The starting design was a largely helical minibinder of 88 residues, and the model could not place it with confidence on its target, a bacterial NUMOD4 domain-containing protein. All structures and binding effects here were computed, so experiments might show something different.

Target sequence: MDWNTVSGFSEYEISSTGLIRNKRTGHIKTPYVGKRGYPVVSLQRNGKQYLRTVHILMARTFIPNPYNKTQVNHIDGDKTNYALSNLEWCTPKENMTHARITGLHVSDGDKAITQYTKSGEKVQSYKSASEASRCTGIARCNISTAARGNGKYKTAGGYIWKYGKES

Starting binder: QLSPAARRFLRRMRRRFARELRRHLARVGNIEIDDEVLDIIFDNIEDGLAEPLRAGEVSEADYARQARRVKGFGVSPKSLLEAFFPRQ

## Mutant 1: position 32

The first mutant had glutamine in place of binder loop residue Glu32, which had no reliable contacts to report. It underperformed the starting design in silico. Its placement was also uncertain, so contacts could not explain the cost of removing the charge.

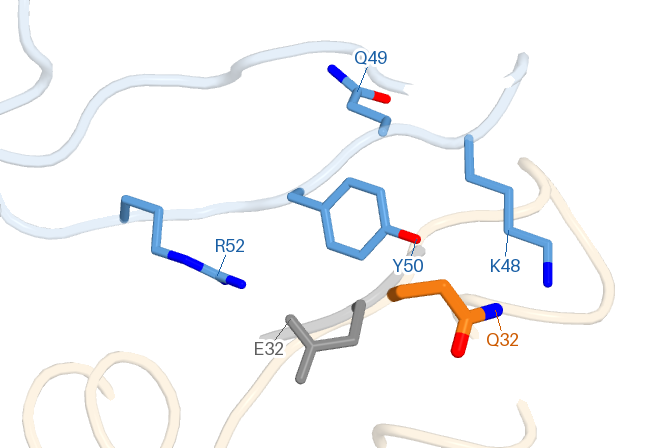
Glutamine (orange) in place of Glu32 (gray), with target Lys48, Gln49, Tyr50 and Arg52 (blue). These views use one predicted model apiece and draw its polar contacts as dashes; the description keeps to bonds found in a majority of the models.

## Mutant 2: position 86

Arginine went in place of Pro86, in the tail of the still unplaced binder. Predicted affinity was far higher, making this the running best. A defined pose emerged, although Arg86 only grazed target Tyr32 and Val33. Removing proline, which restricts the backbone and lacks an amide hydrogen, may have mattered more than adding arginine.

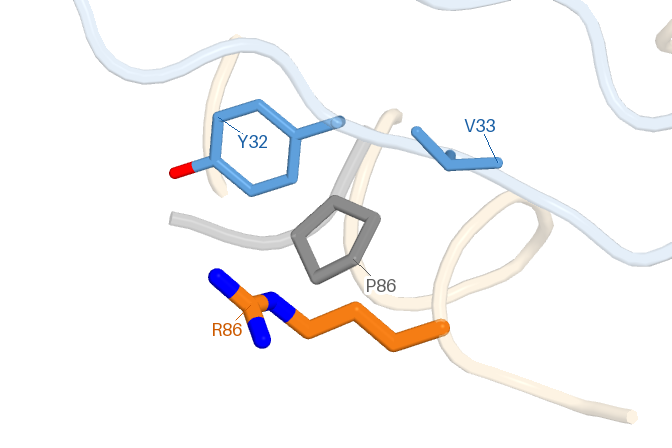
Arginine in place of Pro86, with target Tyr32 and Val33.

## Mutant 3: positions 47 and 85

This mutant had glycine in place of Asp47 and arginine in place of Phe85. Asp47, in helix 2, had formed a salt bridge with target Lys35, while Phe85 had rested on target Tyr32, Val33, Gly34 and Val40. The pair was predicted to be severely damaging. No reliable pose remained; losing either the charge pair or the aromatic packing could have been responsible.

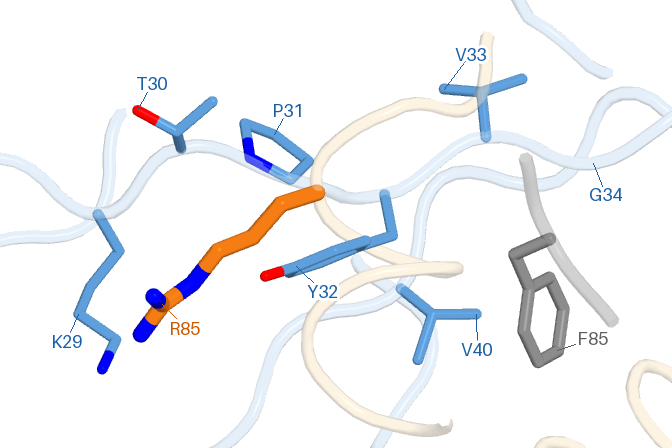
Arginine in place of Phe85, with target Tyr32, Val33, Gly34 and Val40.

## Mutant 4: positions 81 and 86

Alanine in place of Leu81 came with glycine in place of Arg86. From helix 4, Leu81 had pressed against target Tyr32, Val40 and Leu51; Arg86 had brushed Tyr32 and Val33. The mutant underperformed badly in silico, and its placement became uncertain. Lost hydrophobic bulk and a floppier tail were both plausible causes.

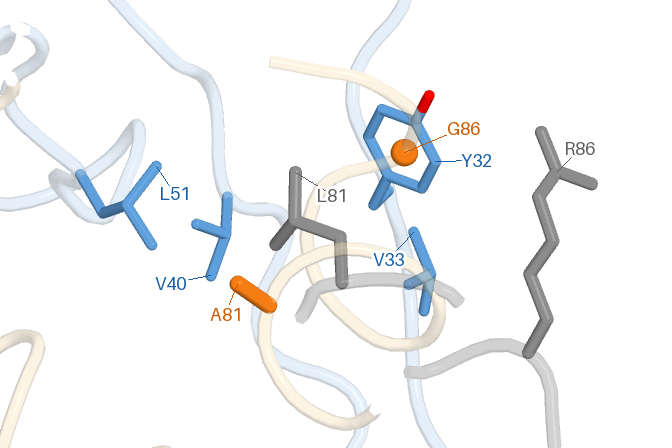
Alanine in place of Leu81 and glycine in place of Arg86, with target Tyr32, Val33, Val40 and Leu51.

## Mutant 5: position 72

Helix 3 received alanine in place of Gly72, which had no lasting target contact. The mutant outperformed the running best in silico and replaced it. Ala72 also stayed clear of the target, and some contacts lapsed, including the salt bridge from binder Asp47 to target Lys35. Alanine's greater helix propensity may have steadied the fold.

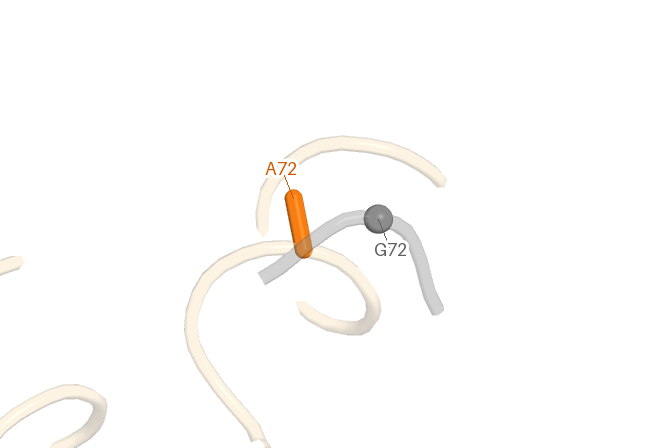
Alanine in place of Gly72, with no target residue close enough to draw.

## Mutant 6: position 54

Lysine was tried in place of Arg54, a helix 2 residue without a regular target partner. The change was predicted to be harmless, with no clear gain, and was not kept. Lysine preserved the charge and likewise found no partner.

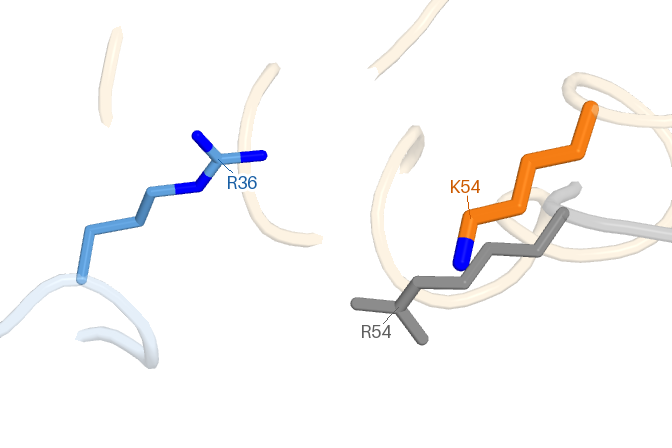
Lysine in place of Arg54, with target Arg36.

## Mutant 7: positions 31 and 32

One loop received methionine in place of Ile31 and lysine in place of Glu32. Ile31 had leaned on target Leu51. Glu32 had made backbone hydrogen bonds with target Gln49 and Leu51, lain against Tyr50, and both hydrogen-bonded and paired charges with Arg52. Predicted affinity was far lower, and no pose could be trusted. Repulsion between lysine and Arg52 was a likely cause, though methionine may have contributed.

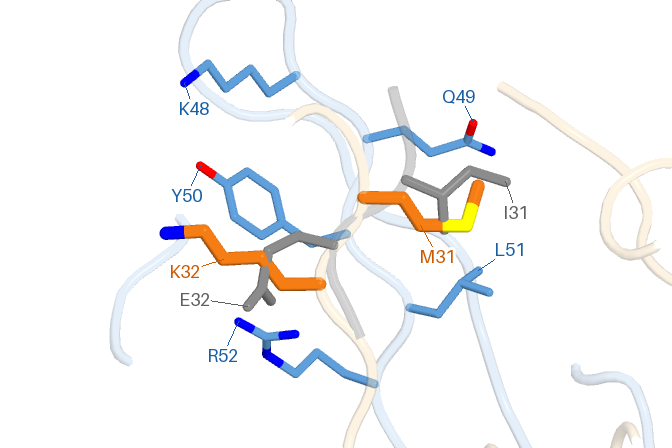
Methionine in place of Ile31 and lysine in place of Glu32, with target Gln49, Tyr50, Leu51 and Arg52.

## Mutant 8: position 80

Helix 4 took lysine in place of Leu80, which had lightly touched target Leu51. This was predicted to destabilize the complex. Lys80 held no contact, and the binder shifted: its Asp34 gained a salt bridge with target Arg52, but its Pro77 left Gln49 and its Leu81 left Tyr32 and Leu51. A charge beside this hydrophobic patch probably disturbed the packing.

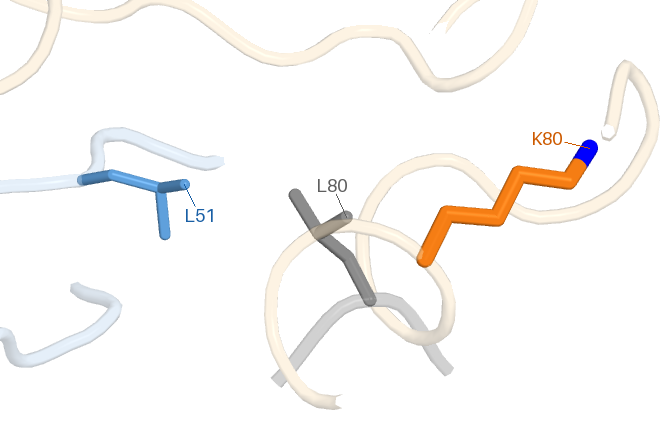
Lysine in place of Leu80, with target Leu51.

## Mutant 9: position 86

Next came phenylalanine in place of Arg86, which by now shared a backbone hydrogen bond with target Val33. The change was predicted to be tolerated, leaving the running best as it was. Phe86 made the same bond, suggesting that the backbone mattered here more than charge.

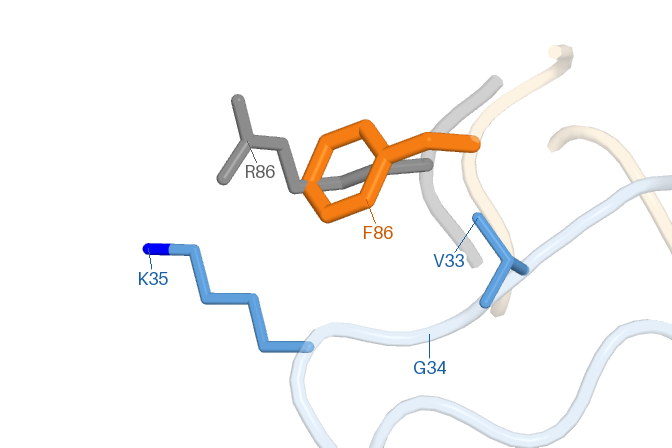
Phenylalanine in place of Arg86, with target Val33, Gly34 and Lys35.

## Mutant 10: positions 33 and 40

This mutant combined valine in place of Ile33 with leucine in place of Ile40. Loop residue Ile33 had contacted target Leu51, and Ile40, in helix 2, target Tyr38. Together they were predicted to be advantageous, and both entered the running best.

Val33 stayed on Leu51, while Leu40 reached Arg36 as well as Tyr38. Binder Asp43 took over from Asp47 in pairing with target Arg36, and binder Glu36 and Glu82 settled against target Thr53 and Tyr32, respectively. Helix 2 may have fitted more closely, but neither change was tested alone.

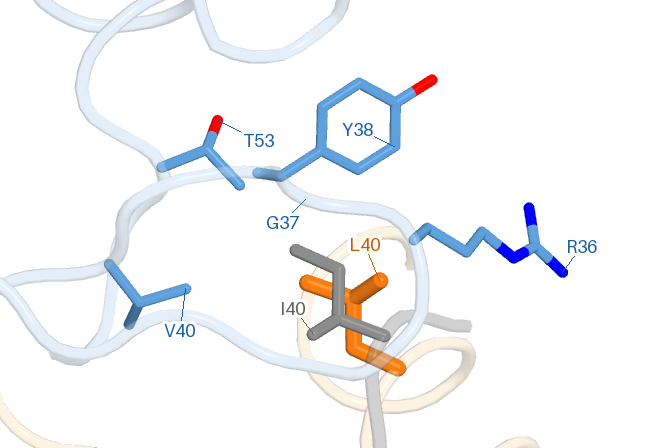
Leucine in place of Ile40, with target Arg36, Tyr38, Val40 and Thr53.

## Mutant 11: positions 17 and 77

Tyrosine in place of Phe17 accompanied alanine in place of Pro77. Phe17, in helix 1, had made no persistent target contact; Pro77, in helix 4, had sat against target Gln49. The combination was predicted to be very harmful. Neither new residue engaged the target, the pose moved, and binder Glu36 and Asp47 parted from target Thr53 and Lys35. This mutant could not apportion the blame.

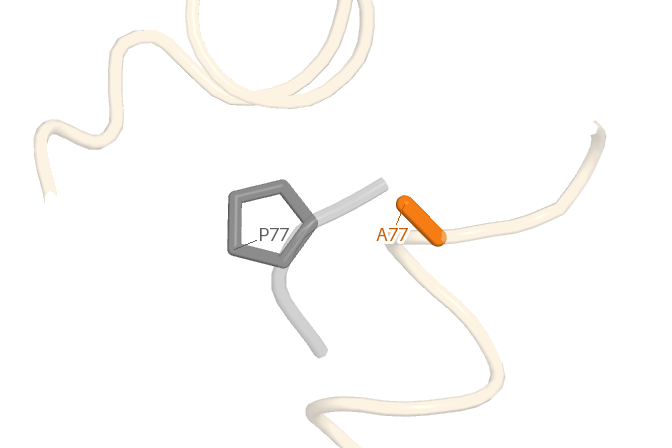
Alanine in place of Pro77, with no target residue close enough to draw.

## Mutant 12: position 77

Alanine in place of Pro77, the neighbor of target Gln49, was then tested alone. Predicted affinity was much lower, so this change sufficed for a large loss. Ala77 made no stable contact, and despite some new contacts elsewhere, binder Glu36 lost target Thr53 and binder Leu81 lost Tyr32. Alanine was probably too small to brace helix 4 against Gln49.

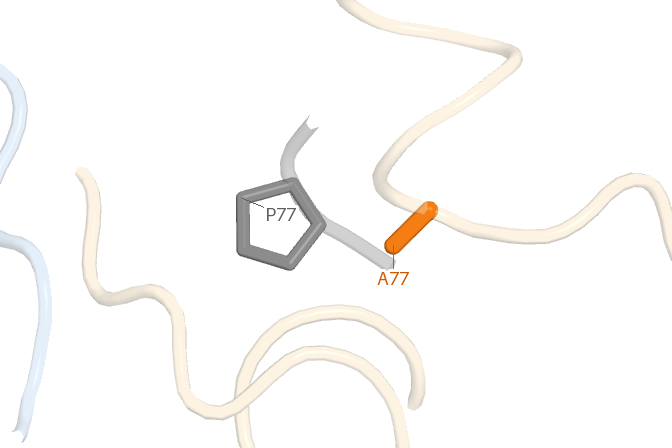
Alanine in place of Pro77 as a single change, with no target residue close enough to draw.

## Mutant 13: position 65

Alanine went in place of Arg65, a helix 3 residue with no sustained target contact. The change was predicted to destabilize the complex greatly. Ala65 was no more engaged, yet binder Asp47 displaced Asp43 at target Arg36, and binder Glu82 and Arg87 left target Tyr32 and Thr30. The cause was unclear; Arg65 may have supported the binder's fold.

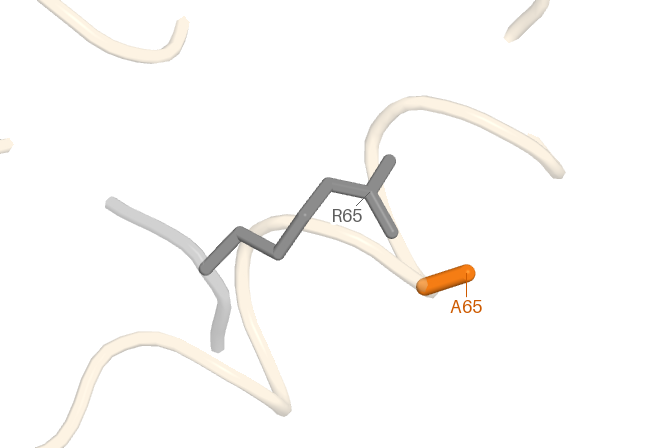
Alanine in place of Arg65, with no target residue close enough to draw.

## Mutant 14: position 3

Near the binder's amino terminus, proline went in place of Ser3, which held no target contact. The mutant underperformed in silico. Pro3 made none either, and binder Glu36 traded packing on target Thr53 for Ile56, which hardly explained the result.

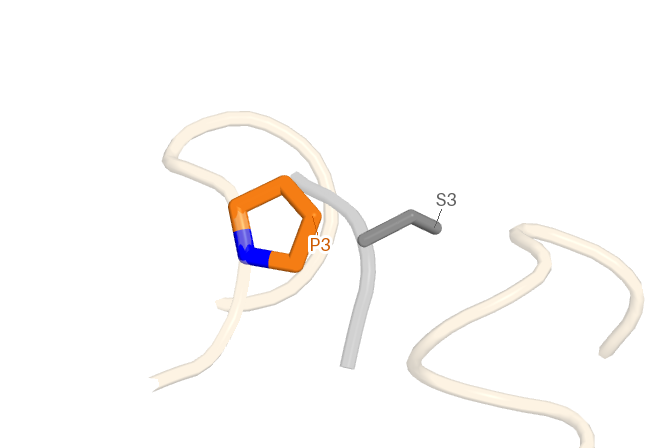
Proline in place of Ser3, with no target residue close enough to draw.

## Mutant 15: position 57

A binder loop received valine in place of Glu57, which lay off the interface. Predicted affinity was about unchanged, and valine was not retained. It too stayed off the target, and binder Glu82 left target Tyr32 at no evident cost.

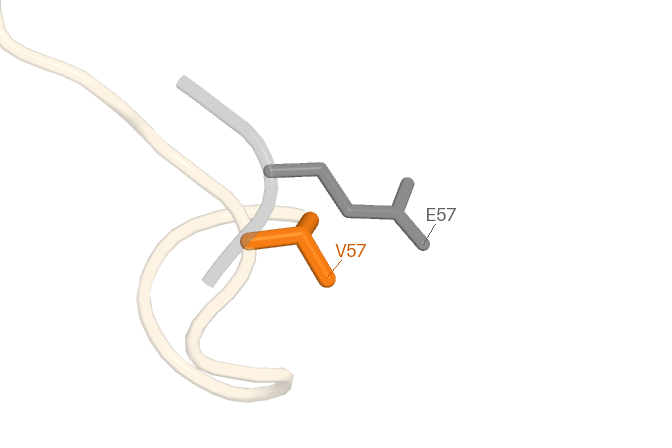
Valine in place of Glu57, with no target residue close enough to draw.

## Mutant 16: position 42

Helix 2 took leucine in place of Phe42, which had no consistent target contact. The mutant performed on a par with the running best in silico and was set aside. Leu42, also hydrophobic, probably filled a similar role within the binder, while binder Asp47 added a salt bridge to target Arg36.

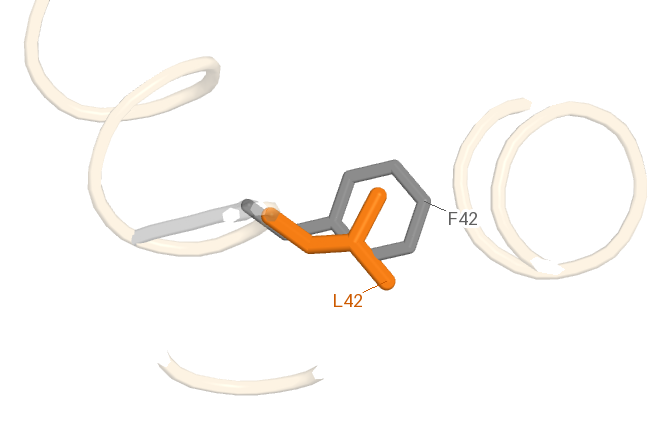
Leucine in place of Phe42, with no target residue close enough to draw.

## Mutant 17: position 77

Glutamate was tried in place of Pro77, which had rested on target Gln49. It was predicted to be tolerated, but did not displace the running best. Glu77 kept that contact and hydrogen-bonded to target Ser42, although binder Leu40 and Glu82 lost target Arg36 and Tyr32. Reaching Gln49 therefore seemed more important than proline's rigidity.

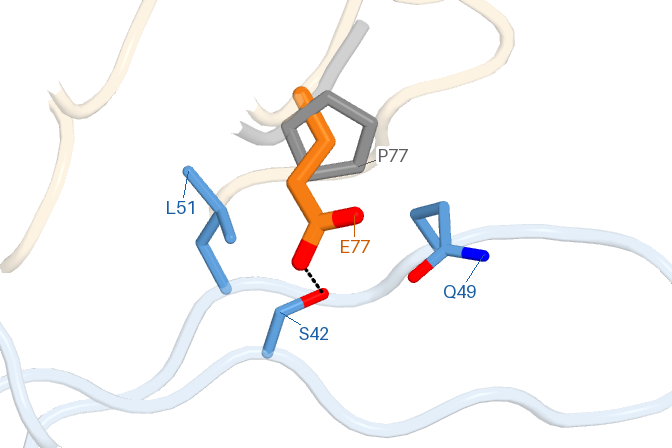
Glutamate in place of Pro77, with target Ser42, Gln49 and Leu51.

## Mutant 18: position 40

Glycine went in place of Leu40, which had nestled against target Arg36 and Tyr38. The change was predicted to be highly damaging. The binder could no longer be placed reliably, probably because glycine both removed that packing and weakened helix 2.

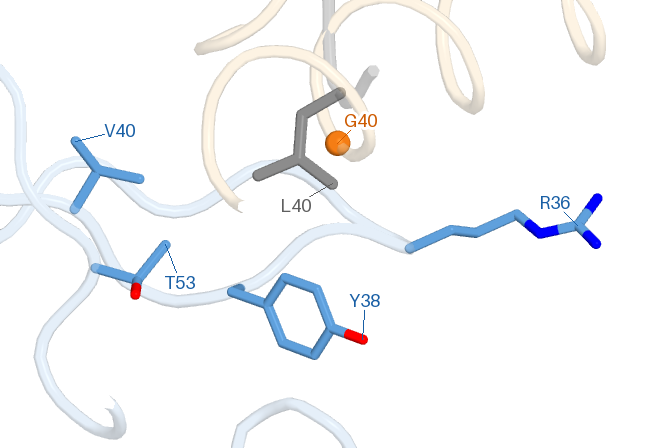
Glycine in place of Leu40, with target Arg36, Tyr38, Val40 and Thr53.

## The overall best and what the predictions favored

Mutant 10 was the best design, carrying Val33, Leu40, Ala72 and Arg86. It far outperformed the starting design in silico and had a confidently modelled interface.

Final binder: QLSPAARRFLRRMRRRFARELRRHLARVGNIEVDDEVLDLIFDNIEDGLAEPLRAGEVSEADYARQARRVKAFGVSPKSLLEAFFRRQ

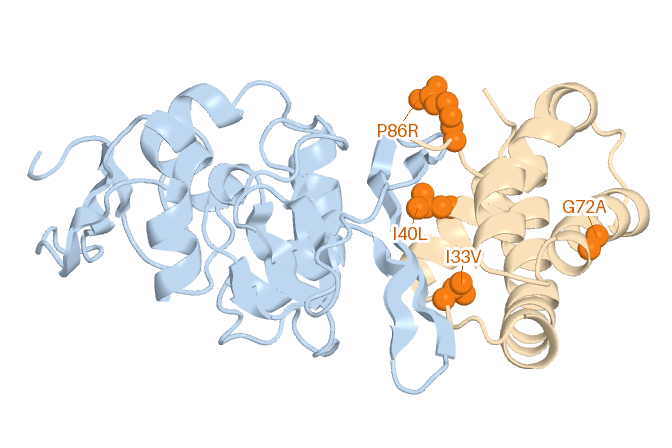
The final complex, with the target pale blue, the binder pale orange and the changed side chains as orange spheres.

The predictions favored hydrophobic side chains along the target's strands: binder Ile31, Val33, Val37 and Leu81 on target Leu51, Leu81 and Phe85 on Tyr32, and Leu40 on Tyr38. Acidic residues met the target's positive charges, with binder Glu32 at Arg52, Asp43 at Arg36 and Asp47 at Lys35. Binder Glu36 hydrogen-bonded to target Thr53 and His55. Several of these roles rested on modelled contacts or paired changes rather than isolated tests.

Backbone hydrogen bonds held binder Asn30 and Glu32 to the target strand bearing Gln49 and Leu51, and the binder's tail to target Pro31 and Val33. Binder position 86 accepted arginine or phenylalanine, and position 77 suited a side chain that reached target Gln49, such as proline or glutamate.

In the binder, the predictions argued against proline at 86 or 3, glycine at 40 or 72, alanine at 77, lysine at 80, and losing the negative charge at 32. They also favored keeping Arg65, even though it had no steady hold on the target.